The target is a bacterial protein containing a CMP/dCMP-type deaminase domain. The site lies where a helix near its N terminus adjoins its C-terminal helix and the loop that follows. The starting design was a three-helix minibinder of 65 residues. All structures and binding outcomes described here were computed, and none was measured.

Target sequence: MQEKLFNRLMDVIEYDVAPLTHKRVAIGCKVFGAAVLRKDDLSLVLAETNMEAFSPLWHGEVYAIKQFWELQGHPDPKDCIFIATHQPCCMCASAIAWSGFPELFYLFGYENTSKDFHIPHDQKMIRELFHCTSPAEDSSYYTSRPIMGLCDTPEAAARFERIKNLYAELSAVYQAGEKKMVLS

Starting binder sequence: QKLSNKEIAKELLKTFNKRGEAYLSGKSSKKYAKDFDEFFKAFKELFKSGDYKKAYEAFLKYIFN

Modelled complex:
Amino acid sequence: MQEKLFNRLMDVIEYDVAPLTHKRVAIGCKVFGAAVLRKDDLSLVLAETNMEAFSPLWHGEVYAIKQFWELQGHPDPKDCIFIATHQPCCMCASAIAWSGFPELFYLFGYENTSKDFHIPHDQKMIRELFHCTSPAEDSSYYTSRPIMGLCDTPEAAARFERIKNLYAELSAVYQAGEKKMVLS
Amino acid sequence: QKLSNKEIAKELLKTFNKRGEAYLSGKSSKKYAKDFDEFFKAFKELFKSGDYKKAYEAFLKYIFN
Repeated sequence: MQEKLFNRLMDVIEYDVAPLTHKRVAIGCKVFGAAVLRKDDLSLVLAETNMEAFSPLWHGEVYAIKQFWELQGHPDPKDCIFIATHQPCCMCASAIAWSGFPELFYLFGYENTSKDFHIPHDQKMIRELFHCTSPAEDSSYYTSRPIMGLCDTPEAAARFERIKNLYAELSAVYQAGEKKMVLS
Repeated sequence: QKLSNKEIAKELLKTFNKRGEAYLSGKSSKKYAKDFDEFFKAFKELFKSGDYKKAYEAFLKYIFN
């Protein structure tokens, strides 16, 4: 049932991904997180978050993929659901497709993503390098869908707003310091 | 080009001095504040004593645990 999936994806973001982001924004990592679930029982394979303090490539999605392939006994990507807190940029969307994950769900789309960090730069890059405005939602590689499309209730909308406020607070922590890579 | 332990610890201290106050004052950060505060106090003590390698190790333990 789509409501069960909705609640599980929101729980993963709020209780598995966001705690990691709490730790890492204080060192200058951005707020963008990711997770991987097993499709059959929705159990968590891993949760990760932005690690750009260590490398410009360590967007939450790419870092999660790195950690996934380093896990001994990880499931086949075709049997997994990939979660991003924010709609992936062109680099991350490509990495997800290349790694063989057939399904991507994201919470904050480009239209809700904070302008403070990457929207203008990512949109410029994708237009100039790829001659399009966003990655495709449907392809032979994967589907990309907003989590909020799974459940259209007042309770779901209220939960979205609470999580959005959480990410606004985390973004303020990130912005309180210098916006440079600290550790490389 | 690798930064020294002292250089890394200096950059970490700078970001924690600015971002740590914002973090500790956040409503949603309350339940995590004790762990951060304990780590940051330990980090500052190691930094003051010149134990930059141990300060960096404490940082890594906090970030990855």

Each mutant was compared with the incumbent, the best design up to that point. Substitutions always refer to the binder.

R19P sharply decreased predicted affinity. From binder helix 1, R19 had rested against target A26, G28, V173, Y174, A176 and G177, and had hydrogen-bonded to the backbone of V173, Y174, G177 and E178, around the end of the target's C-terminal helix. The mutant could not be placed confidently on the target. Proline donates no hydrogen bonds and disrupts helices, and either property could have been responsible.

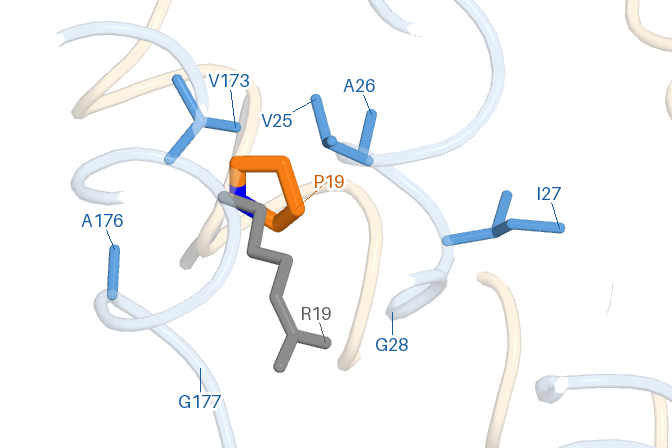
R19P overlaid on the incumbent's pose near target A26, V173 and G177, with the old side chain gray, the new one orange and target residues blue. Each close-up shows one of several predicted models, with close polar atoms joined by dashes; the discussion ignores those that don't recur across predictions.

With R19Y+F64V, predicted affinity fell steeply, and the binding pose was uncertain. Besides removing the arginine, this mutant shortened binder F64, which had lain against target M51 and F54 from helix 3. Tyrosine was unlikely to reproduce the arginine's hydrogen bonds, but the two substitutions could not be judged separately.

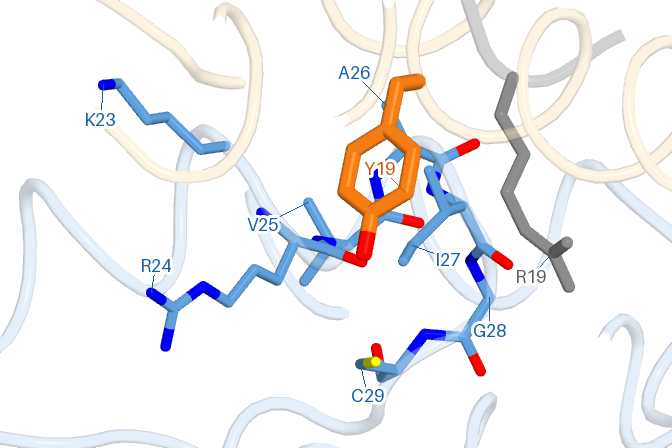
R19Y overlaid on the incumbent's pose beside target residues K23 to C29.

R19Q decreased predicted affinity and gave no reliable pose. Glutamine can donate hydrogen bonds, but it is shorter than arginine and uncharged. The exposed carbonyls at the end of a helix suit a positive group, so polarity alone was probably insufficient here.

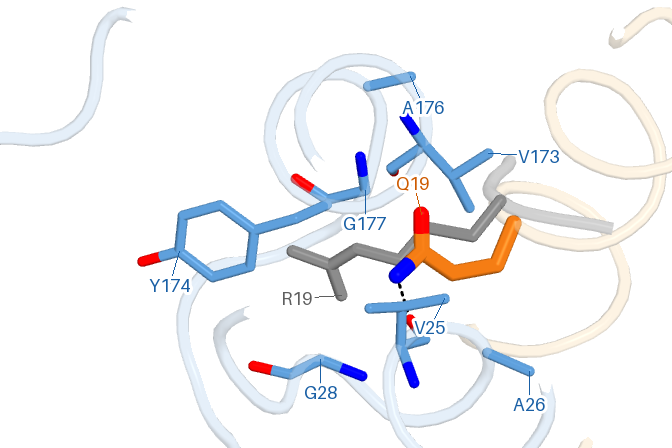
R19Q with target A26, V173, Y174 and G177.

L12P caused a large decrease in predicted affinity. Binder L12 had made a hydrophobic contact with target L183, and no dependable pose remained after its replacement. Proline may have distorted helix 1 as well as removing that contact, so the result did not establish a need for leucine itself.

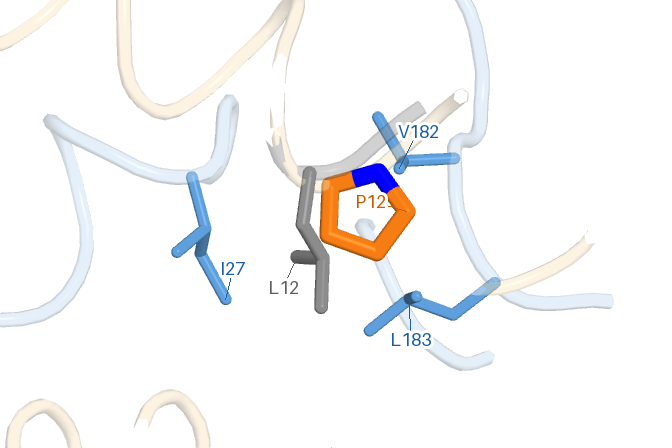
L12P overlaid on the incumbent's pose near target I27, V182 and L183.

Predicted affinity was much lower for Y62L, whose placement on the target was unresolved. In helix 3, binder Y62 had leaned on target K23 and formed a backbone hydrogen bond with it. Leucine has the same backbone groups, which suggested that the ring mattered, either as a surface for the lysine chain or as support for the binder's fold.

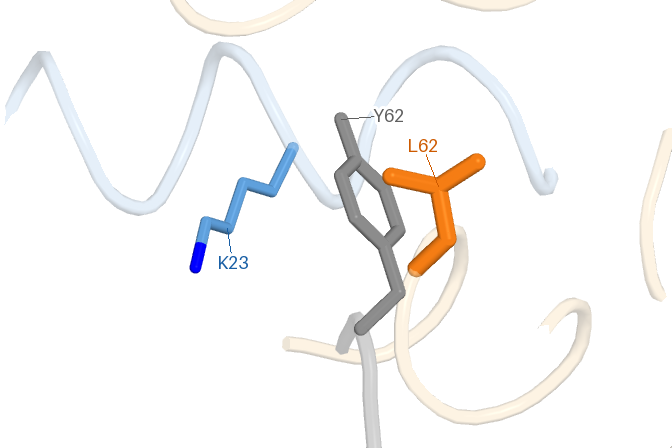
Y62L overlaid on the incumbent's pose next to target K23.

F16L+I63E greatly decreased predicted affinity. Binder F16 had covered target A26 and I27, while binder I63 had touched I27 and made a backbone hydrogen bond to target R24. The mutant had no trustworthy pose. Shrinking one hydrophobic side chain and putting a charge on the other plausibly left I27 poorly covered, although neither change was tested alone.

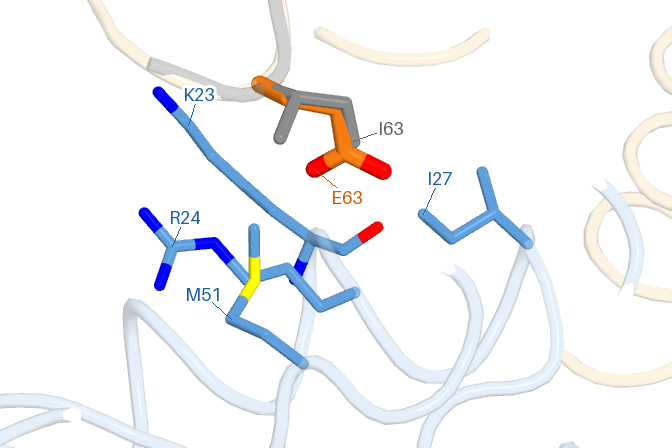
I63E overlaid on the incumbent's pose among target K23, R24, I27 and M51.

F36Y left predicted affinity essentially unchanged. Both rings at this helix 2 position only grazed target A26, and the added hydroxyl found no partner on the target. The incumbent was retained.

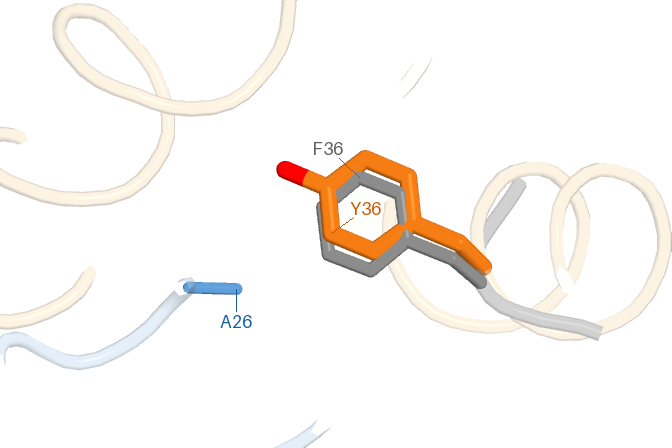
F36Y beside target A26.

R19W decreased predicted affinity, again without a credible pose. Tryptophan offered bulk and a hydrogen-bond donor, but on a rigid, neutral ring. Together with the earlier substitutions at this position, it suggested that the target's backbone favored arginine's combination of reach, charge and multiple donors.

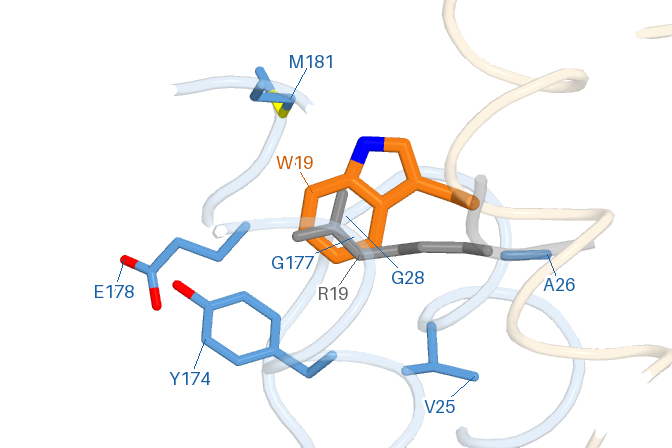
R19W with target A26, Y174, G177, E178 and M181.

Predicted affinity stayed about the same with L3M. In the binder's N-terminal loop, leucine had brushed target V182, and methionine came only marginally into contact with V182 and S184. Such a peripheral position apparently contributed little, and the substitution was not kept.

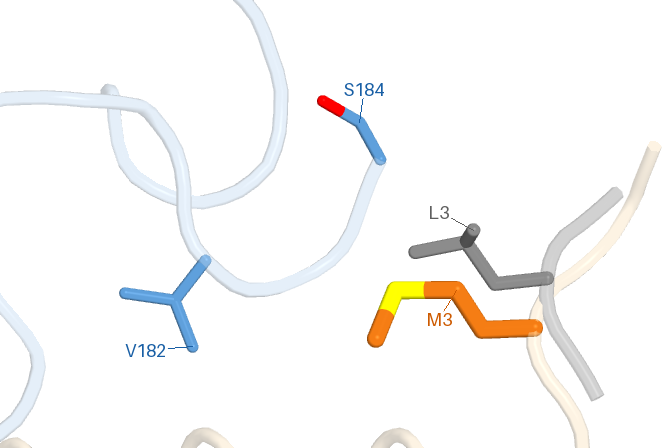
L3M near target V182 and S184.

I8K increased predicted affinity and became the incumbent. Isoleucine in helix 1 had scarcely reached target L183, whereas lysine lay against it, presumably using its long aliphatic segment while leaving its charge in solvent. The backbone hydrogen bond from binder I63 to target R24 was lost, so the contacts only partly explained the gain.

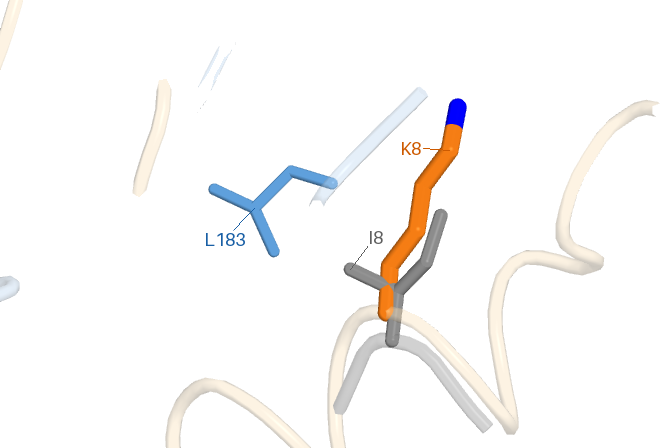
I8K next to target L183.

G26M, added to that design, increased predicted affinity further and was carried forward. Glycine, in the loop after binder helix 1, had hardly touched target E169. Methionine settled against E169 and L170, probably burying previously uncovered surface on the C-terminal helix. Binder R19 gained a hydrogen bond to the backbone of target V25, and binder Y23 gained one to the backbone of target H22 along with contact with A26. Binder K8, T15 and R19 lost their packing against target L183, I27 and G28, respectively, so the benefit of K8 may not have depended on L183.

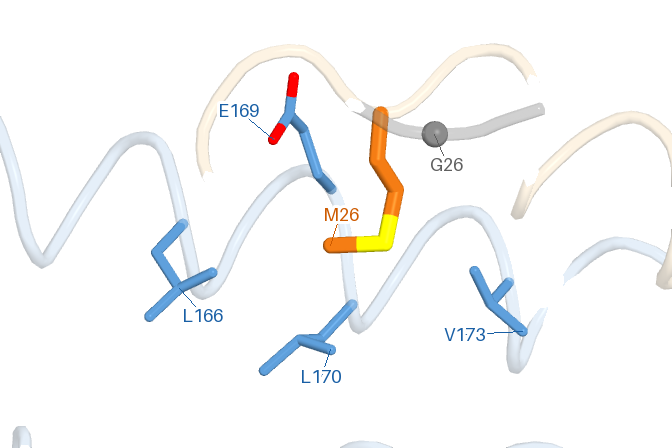
G26M with target L166, E169, L170 and V173.

T15A produced a large decrease in predicted affinity. In the incumbent, this helix 1 threonine had rested on target M181. Alanine made only glancing contacts with target A26, I27 and V182, although binder K8 returned to L183. Loss of the M181 contact may have contributed, but seemed a small change for so large an effect.

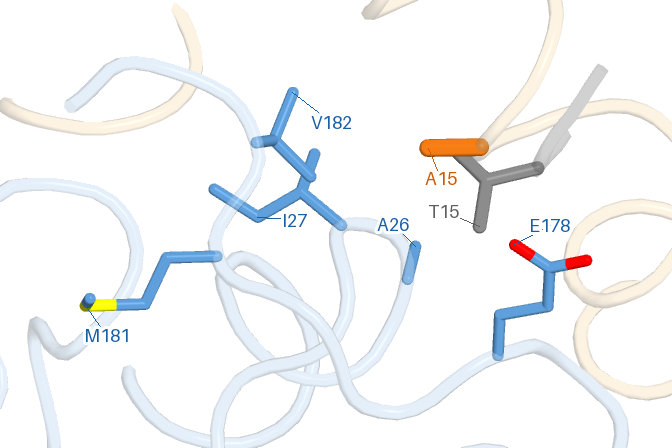
T15A among target A26, I27, E178, M181 and V182.

For F16Y+F59W, predicted affinity dropped markedly. Binder Y16 kept target A26 but lost I27, and W59 in helix 3 kept target I27 but lost L183. Binder K18 also left target G177, and the recently gained hydrogen bonds from binder R19 to target V25 and from binder Y23 to target H22 disappeared. The larger, more polar rings may have fitted this hydrophobic patch poorly and shifted helix 1, though their individual effects were unknown.

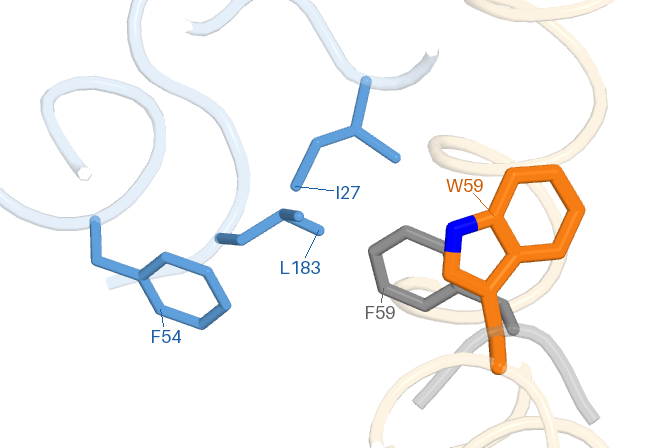
F59W with target I27, F54 and L183.

S28Q made no appreciable difference to predicted affinity and was not adopted. This binder loop serine had touched target L166 and hydrogen-bonded to target E169 through both backbone and side chain. Glutamine kept the backbone bond and the L166 contact, and exchanged the side-chain bond for packing against N165 and E169, apparently an even trade.

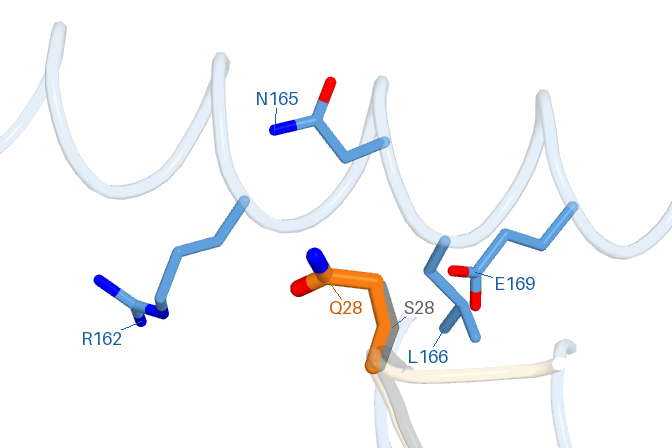
S28Q with target R162, N165, L166 and E169.

T15A+K18Q increased predicted affinity, and both substitutions entered the incumbent. This time binder A15 remained against target M181. Binder Q18, also in helix 1, preserved the lysine's contact with target G177 and added a hydrogen bond to the backbone of E178. Binder R19 gained a bond to the backbone of target A26, and binder K14 formed a salt bridge with target E178, although binder E11 also approached that like charge. Because T15A alone had been harmful in the same background, K18Q accounted for the reversal, perhaps by holding the target's C-terminal loop against helix 1. Whether alanine helped once glutamine was present remained untested.

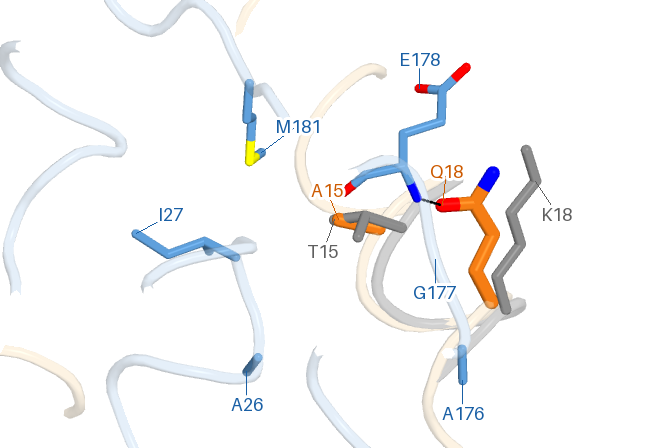
K18Q and T15A with target A26, I27, G177, E178 and M181.

Y32F+F64M decreased predicted affinity. In helix 2, binder Y32 had contacted target P19, H22 and L166, whereas phenylalanine retained only H22. Binder M64 kept target M51, added contacts with target R24 and Y63, and made a backbone hydrogen bond to R24. Binder L3 and K8 gained target L183, A15 moved from target M181 to I27, F16 lost I27, and E11 moved away from target E178. The new contacts apparently did not compensate for those lost, but neither substitution could be singled out.

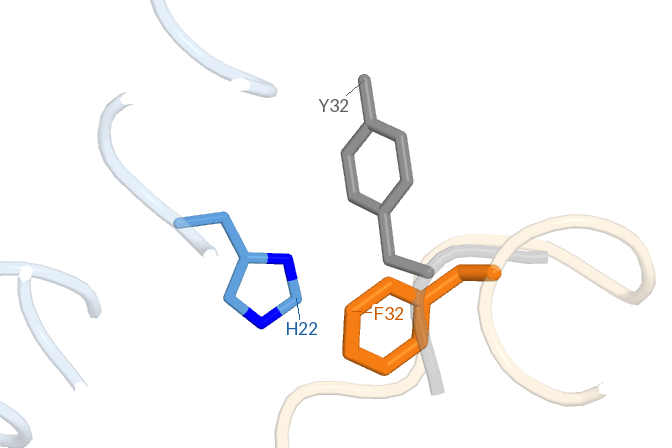
Y32F beside target H22, with the incumbent overlaid on the mutant's pose.

The best design overall therefore carried I8K+T15A+K18Q+G26M. Its predicted affinity was far higher than that of the starting design, and its interface was modelled with confidence.

Final binder sequence: QKLSNKEKAKELLKAFNQRGEAYLSMKSSKKYAKDFDEFFKAFKELFKSGDYKKAYEAFLKYIFN

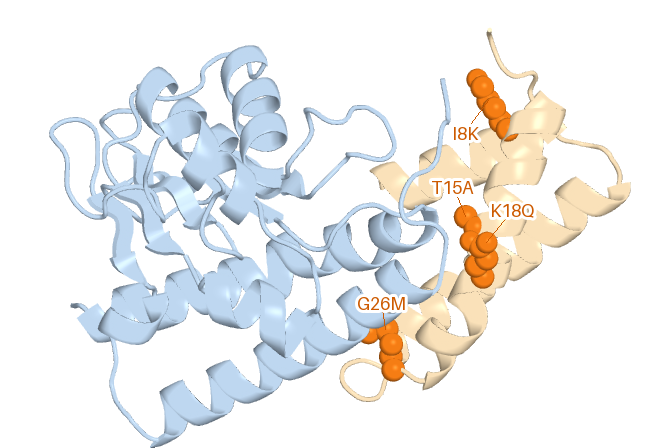
The final complex, with the target pale blue, the binder pale orange and side chains differing from the start shown as orange spheres.

The predictions favored a binder that supplied hydrogen bonds to exposed target backbone and surrounded them with fitted hydrophobic contacts. Arginine at binder position 19 was central, linking the backbone of target V25 and A26 with that of V173, Y174, G177 and E178. Glutamine at binder position 18 extended this network, at least alongside A15. Binder L12, F16 and F59 covered the nonpolar surface formed by target A26, I27, M181 and L183, while the tyrosines at binder positions 23, 32 and 62 lay along the target's N-terminal helix, although the evidence for individual rings was firm only for Y62. Methionine was favored over glycine at binder position 26, facing target E169 and L170, and lysine over isoleucine at position 8. Binder positions 3, 28 and 36 tolerated the changes tried. The predictions disfavored replacing R19, putting proline in helix 1, exchanging Y62 for leucine and introducing A15 without Q18, as well as the paired changes that altered the side chains covering target I27 or replaced binder Y32 and F64 together.